The target was a DUF5615 domain-containing protein.

Target sequence: MPLMKRLRQMRILLDENFPLDFVKLCVADKMTVLYVHSLGWSGVKNGDLLRRAANVCEVFVTLDRNLEFQQNIKVLPFGVVVLCARSNRIADLAPHIDSLLKAASRVRLGKVEHVGRISAA

Starting antibody Fv, numbered sequentially along each chain: VH: QVQLVQSGAEVKKPGASVKVSCKASGYISDEFRIHWVRQAPGQGLEWMGYITLKKDFINYHQNFKDRVTMTRDTSISTAYMELSRLRSDDTAVYYCARMPTFTDRDPGPYPWGQGTTVTVSS VL: DIVMSQSPSSLSASVGDRVTITCKSSQSLYISEIKQNQLAWYQQKPGKSPKLLIYWASSRQSGVPDRFSGSGSGTDFTLTISSLQPEDFATYYCQQYLFDFTFGQGTKLEIK

Modelled complex:
């Protein structure tokens, strides 16, 4: 039997606000990167989206800085990574790929990690 | 190995509530989820929702969210499903179960409880 | 909701027959990033709890005989029993587990 059948990759789910070109750049060993749009979940609102995410991923990655103030993150069966970038354009997102994937690899369920700048100072 | 054992049969009047228990025995992981499914006489299976046994994360089917409350007591590895404002069409066998998930590392076992018959009649 | 439609609703067959049961979902259950379908098959005998047979559309659960096989992808799925045994007469359900975990209406397999 191939050893790869015994290895489980961490599943991370990127919300619909990430551009597809950015999602394709998110490649890491032992990670499977899922995208809300490719699941057919575009337009699903945060409460229902988090309910669905619990079935498919260990980490949810979002551009929505307000999620943790609107939802009870601490009871979620997955971790949350919030990318704080100037815009959702690839040029503003791409410099954060390594930090994003590193945060995703360490975030614990029910916790939030922030990547990038939190506020415009 | 994991077994799921449910509370006994219940007879209720319309308007009442019923609370069914599901005790898990054996090793229980942090992500262990108890699903609730019901089956009316002669009918198919209807998924109601799940609760994580060690984290208080709950996922209700939209058809039940206004009438169902799922809770748990981690000290005795027990999940509960309470259905309120009972109607005669809530008469069914109620099951608890472990089901496949996208993220399982090892397949099974996926046990079901023995079922709890709830009869709602005037 | 994802609607699951099974066909046929019932069928009669003899021991040794090859049987196929189909299941159609209203939305694709295929997740391209992992190349897997979120589809399970269950067996239920009268008065008993359901028993998982197949998950990921085609993966046989431990302890399930080789005569049971699942196939299909996306929206169209099939359960096949290659040679019926007396203990296989039961009701069979498909279930999607992408979200909301809906079941098909069931297929009753009866002895001829």
């Amino acid at each position: 039997m191939p050893l790869m059948k015994r290895l489980r990759q961490m599943r991370i789910l990127l919300d619909e606000n990430f551009p597809l070109d950015f999602v394709k750049l998110c490649v890491a060993d032992k990670m499977t990167v899922l995208y809300v749009h490719s699941l057919g979940w575009s337009g699903v609102k945060n409460g229902d989206l988090l309910r669905r995410a619990a079935n498919v991923c260990e980490v949810f990655v979002t551009l929505d800085r307000n999620l943790e103030f609107q939802q009870n993150i601490k009871v979620l069966p997955f971790g949350v990574v919030v990318l704080c970038a100037r815009s959702n354009r690839i040029a503003d997102l791409a410099p954060h790929i390594d930090s994003l994937l590193k945060a995703a690899s360490r975030v614990r369920l029910g916790k939030v990690e922030h990547v990038g700048r939190i506020s415009a100072a | 190995q994991v077994q799921l054992v449910q509370s006994g049969a219940e007879v209720k009047k319309p308007g009442a509530s019923v609370k069914v228990s599901c005790k898990a025995s054996g090793y229980i992981s942090d992500e262990f989820r108890i699903h609730w499914v019901r089956q009316a006489p002669g009918q198919g299976l209807e998924w109601m929702g799940y609760i994580t046994l060690k984290k208080d994360f709950i996922n209700y089917h939209q058809n039940f969210k206004d009438r169902v409350t799922m809770t748990r007591d981690t000290s005795i590895s027990t999940a509960y499903m309470e259905l309120s404002r009972l109607r005669s069409d809530d008469t069914a066998v109620y099951y608890c179960a472990r089901m496949p998930t996208f993220t399982d590392r090892d397949p099974g076992p996926y046990p079901w409880g023995q079922g709890t018959t709830v009869t709602v009649s005037s | 909701d994802i609607v699951m439609s099974q066909s046929p609703s019932s069928l009669s067959a003899s021991v040794g027959d090859r049987v196929t049961i189909t299941c159609k979902s209203s939305q694709s259950l295929y997740i391209s990033e992992i190349k897997q379908n979120q589809l399970a098959w269950y067996q239920q005998k009268p008065g008993k709890s359901p028993k998982l047979l197949i998950y990921w559309a085609s993966s046989r659960q431990s302890g399930v005989p080789d005569r049971f096989s699942g196939s299909g992808s996306g929206t169209d799925f099939t359960l096949t029993i290659s040679s019926l045994q007396p203990e296989d007469f039961a009701t069979y359900y498909c279930q999607q587990y992408l979200f909301d975990f809906t079941f098909g209406q069931g297929t009753k397999l009866e002895i001829k």

Every structure and binding outcome described here came from computation rather than experiment.

## VH 55 and VL 99

The first variant combined K to L at VH position 55 with F to V at VL position 99. The lysine, in CDR-H2, had touched target L109, and the phenylalanine, in CDR-L3, target W41 and R52. As predicted, the pair would strengthen binding, and this variant became the parent sequence.

VH L55 added target P77, VL V99 kept both partners, and VH Y50 lost its hydrogen bond to target N55. Leucine plausibly suited its nonpolar neighbours, but neither replacement was tested alone.

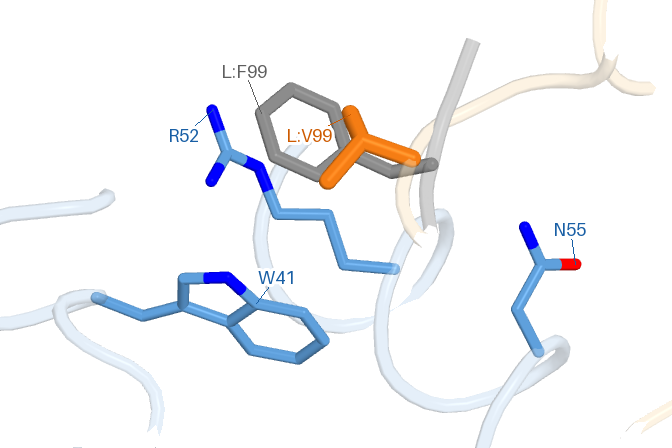
F to V at VL position 99, with the old side chain gray, the new one orange, and target W41, R52 and N55 blue. In every panel, a dashed line is a polar contact in that particular model; some don't hold up in repeat predictions, and the text doesn't count them.

## VL 33 and VL 99

E to Q at VL position 33 came with V to N at VL position 99. The glutamate had touched target L34 and hydrogen-bonded to S38, while the valine lay against target W41 and R52. Introducing both brought a steep decline in predicted binding.

The complex could not be modelled reliably, so contacts offered no explanation.

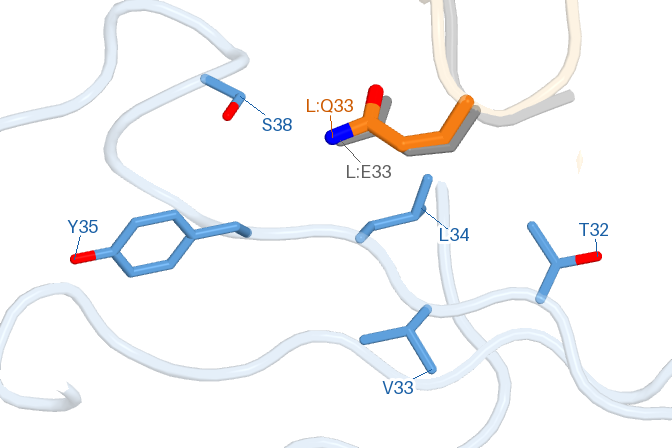
E to Q at VL position 33, near target L34 and S38.

## VL 101

F to P at VL position 101 removed a ring that rested on target N55. This variant was expected to bind far worse than the parent sequence.

No dependable binding arrangement emerged. Proline restricts the backbone and may have distorted CDR-L3.

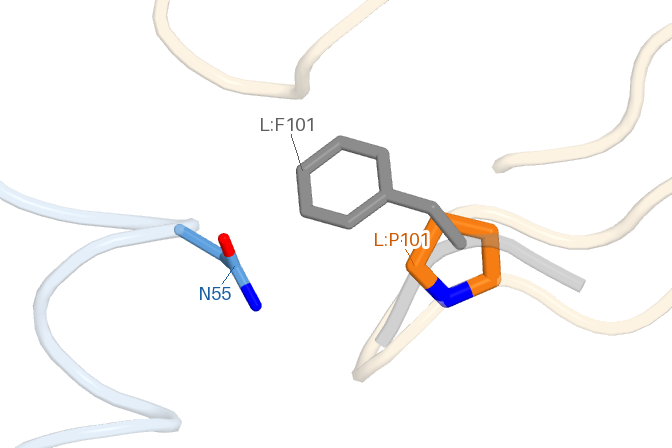
F to P at VL position 101, beside target N55.

## VH 102

F to I at VH position 102 changed a CDR-H3 residue touching target R11, V56 and C57. Adding it made little difference to modelled binding, and it was not kept.

Isoleucine retained target R11 and V56 and hydrogen-bonded to R11 through its backbone. VH Y50 regained its bond to target N55 while VL L98 lost its own, so gains and losses may have cancelled.

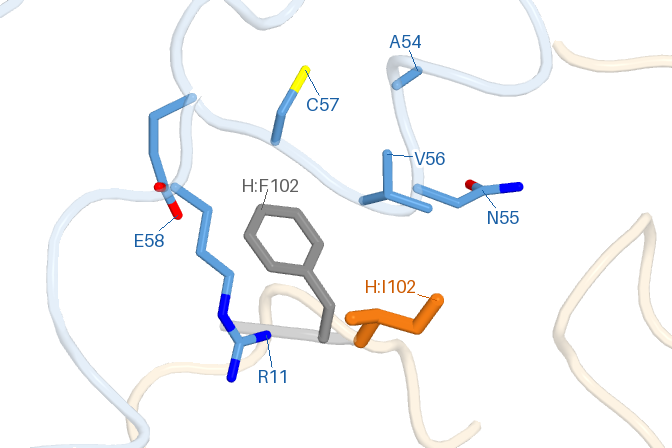
F to I at VH position 102, near target R11, V56 and C57.

## VH 102 again

F to G at VH position 102 took the same ring away from target R11, V56 and C57, leaving no side chain. Predicted binding was higher, and the replacement was carried forward.

The glycine backbone hydrogen-bonded to target R11 and the backbone of N55, while VH R105 engaged target R8. Removing the bulk probably let the loop settle closer than phenylalanine or isoleucine allowed.

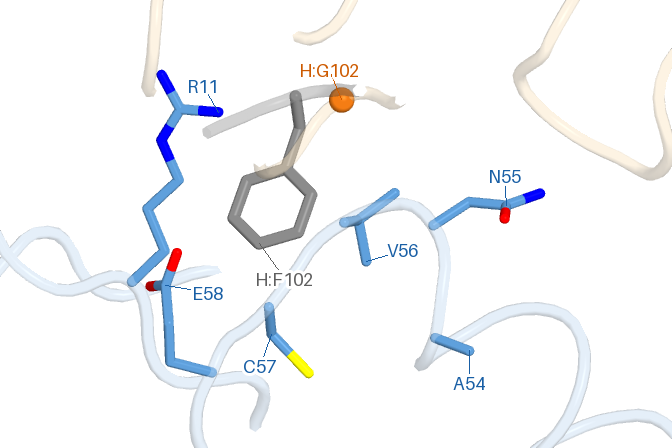
F to G at VH position 102, near target R11, N55 and V56.

## VH 105

R to G at VH position 105 removed an arginine that lay against target R8 and hydrogen-bonded to its backbone. The prediction placed this variant below the parent sequence.

Glycine only grazed target R8. The arginine's contacts had apparently outweighed the repulsion between two positive charges.

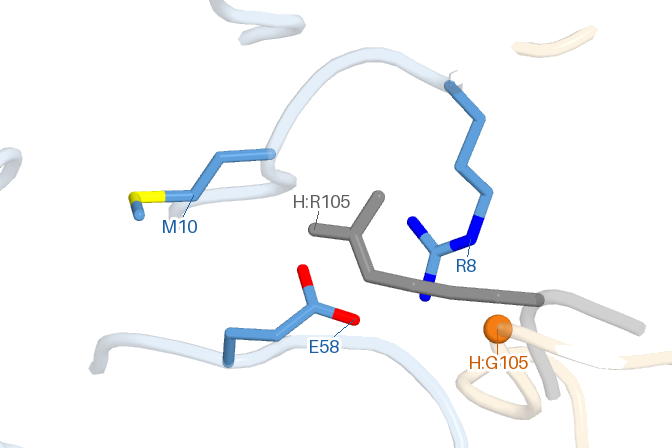
R to G at VH position 105, near target R8, M10 and E58.

## VH 33 and VH 50

R to T at VH position 33 accompanied Y to G at VH position 50. The arginine had hydrogen-bonded to target N55 and the A54 backbone, whereas the tyrosine only brushed those residues. On this prediction, the pair would weaken binding.

Neither new residue held a lasting contact, and new CDR-H3 contacts did not compensate. Losing the arginine's bonds was a likely cost, though the replacements were not separated.

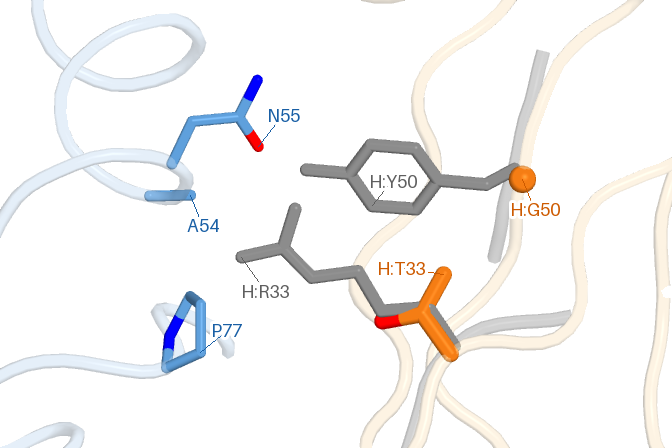
R to T at VH position 33 and Y to G at VH position 50, near target A54 and N55.

## Isoleucine at VL 99

V to I at VL position 99 enlarged the side chain facing target W41 and R52. It produced no clear shift in computed binding, so valine stayed.

Isoleucine touched the same pair, suggesting room for one more carbon on a similarly branched residue.

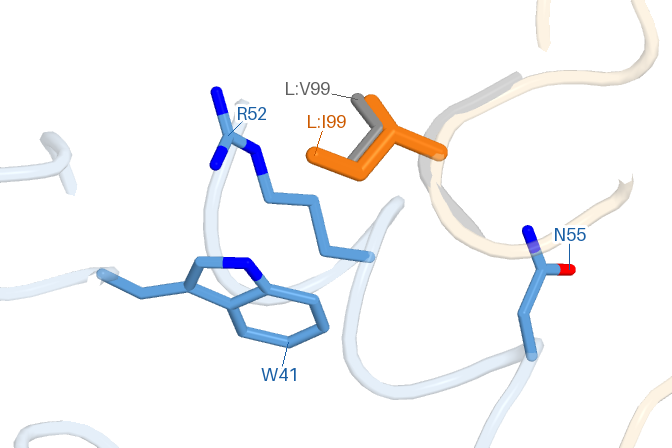
V to I at VL position 99, beside target W41 and R52.

## Leucine at VL 99

V to L at VL position 99 moved the branch point outward at that same contact with target W41 and R52. This variant was predicted to hold the target less well than the parent sequence.

Leucine kept both partners and added a backbone hydrogen bond to target N55, so its contacts did not explain the decline. Branching next to the backbone may have fitted better.

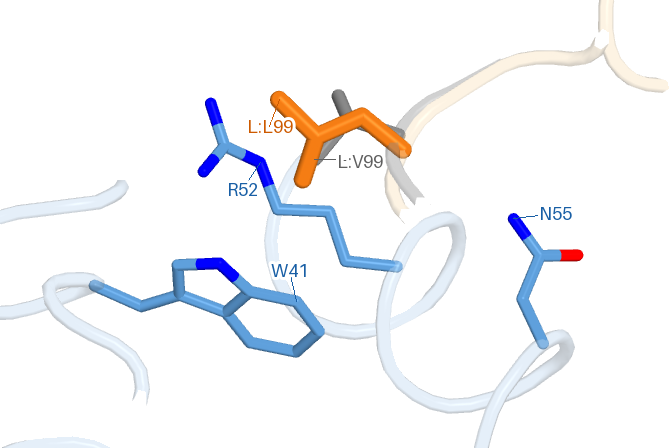
V to L at VL position 99, near target W41, R52 and N55.

## VH 59 and VL 34

N to I at VH position 59 was paired with I to V at VL position 34. The asparagine had touched target R51, and the VL isoleucine target R11 and T32. Adding both left expected binding about the same, and neither was kept.

Both positions retained their partners, and a new backbone hydrogen bond from VH Y60 to target R51 brought no evident net benefit.

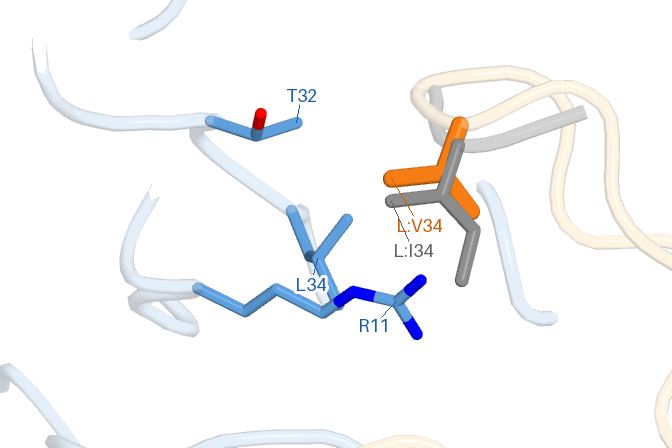
I to V at VL position 34, near target R11, T32 and L34.

## VL 38

Q to F at VL position 38 altered a CDR-L1 residue with no consistent target contact. Computed binding rose, and this variant became the parent sequence.

The ring reached target V56, and VH T103 gained contact with target N55. Covering the nonpolar valine probably outweighed losses that included the bond from VL E33 to target S38.

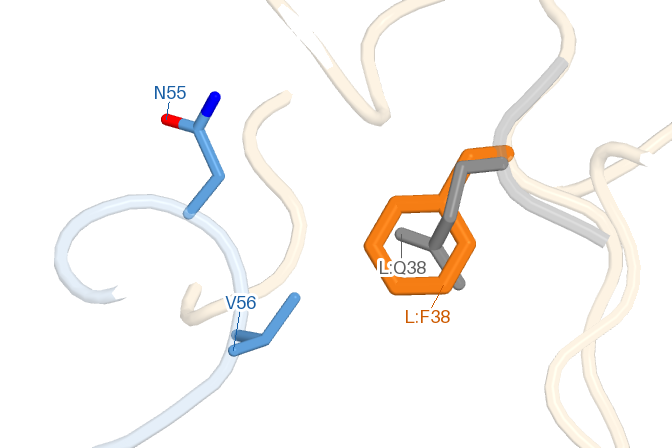
Q to F at VL position 38, beside target N55 and V56.

## Aspartate at VL 99

V to D at VL position 99 put a negative charge where valine met target W41 and R52. The prediction ranked it far below the parent sequence.

Aspartate formed salt bridges with target R51 and R52 but lost W41. Those bridges probably could not repay the lost nonpolar packing and the cost of stripping water from a charge.

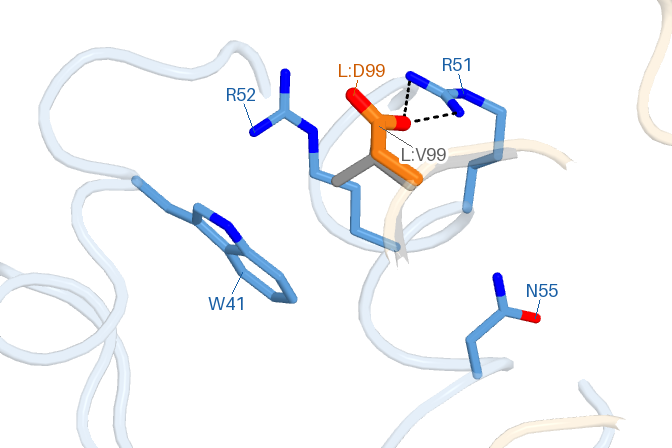
V to D at VL position 99, near target W41, R51 and R52.

## VL 101 again

F to Y at VL position 101 added a hydroxyl to the ring against target N55. By this prediction, binding would hardly change, and phenylalanine was retained.

Tyrosine made only glancing contact with target N55, suggesting that close packing there was not essential.

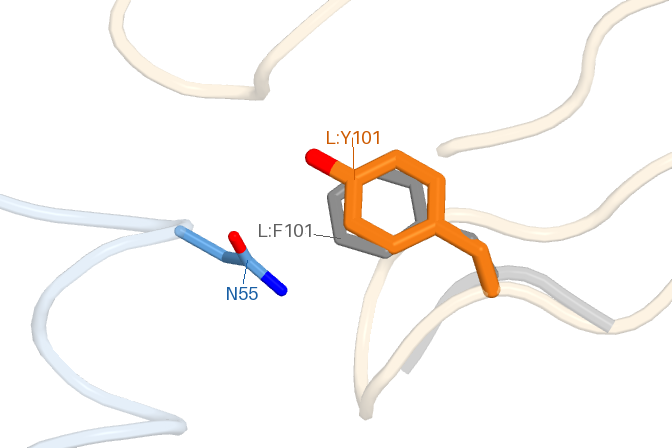
F to Y at VL position 101, beside target N55.

## VL 31

I to F at VL position 31 enlarged a CDR-L1 residue touching target L39. The result was a large drop in predicted binding.

The ring reached target L34, L39 and V56, while VL I34 lost target L34. Crowding within the loop was possible, but the contacts alone did not explain so large a loss.

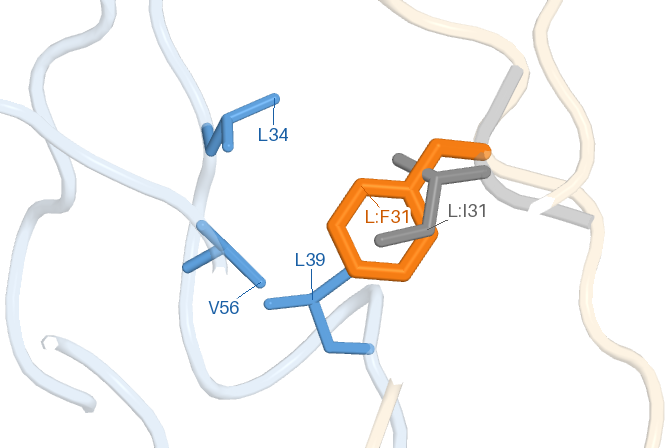
I to F at VL position 31, near target L34, L39 and V56.

## The resulting design and the target's preferences

The best design carried four replacements: K to L at VH position 55, F to G at VH position 102, Q to F at VL position 38 and F to V at VL position 99. It was predicted to bind far better than the start, with a confidently modelled interface.

Final sequence: VH: QVQLVQSGAEVKKPGASVKVSCKASGYISDEFRIHWVRQAPGQGLEWMGYITLKLDFINYHQNFKDRVTMTRDTSISTAYMELSRLRSDDTAVYYCARMPTGTDRDPGPYPWGQGTTVTVSS VL: DIVMSQSPSSLSASVGDRVTITCKSSQSLYISEIKQNFLAWYQQKPGKSPKLLIYWASSRQSGVPDRFSGSGSGTDFTLTISSLQPEDFATYYCQQYLVDFTFGQGTKLEIK

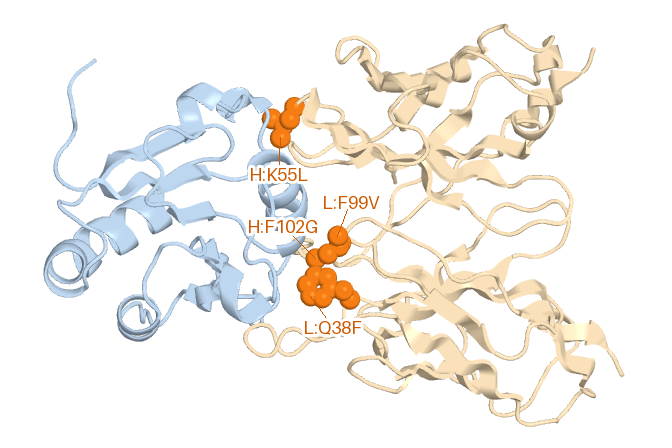
The whole final complex, with the target pale blue, the binder pale orange and side chains that differ from the start as orange spheres.

The predictions favored hydrogen bonds around target N55, supplied by VH R33 and the backbones of VH G102 and VL L98. In CDR-H3, they preferred glycine at VH 102 and the long arginine at VH 105 against target R8.

Around those bonds, they favored nonpolar packing: VH L55 and F57 at target V75 and P77, the VL F38 ring on target V56, and VL I31 on target L39. VL 99 did best with valine or isoleucine against target W41 and R52, and VL 101 accepted phenylalanine or tyrosine.

They disfavored aspartate or leucine at VL 99, proline at VL 101, phenylalanine at VL 31 and glycine at VH 105. Shrinking VH R33 and Y50 together was also costly, as was combining VL Q33 with VL N99. Extra contacts, even salt bridges, did not reliably improve predicted binding.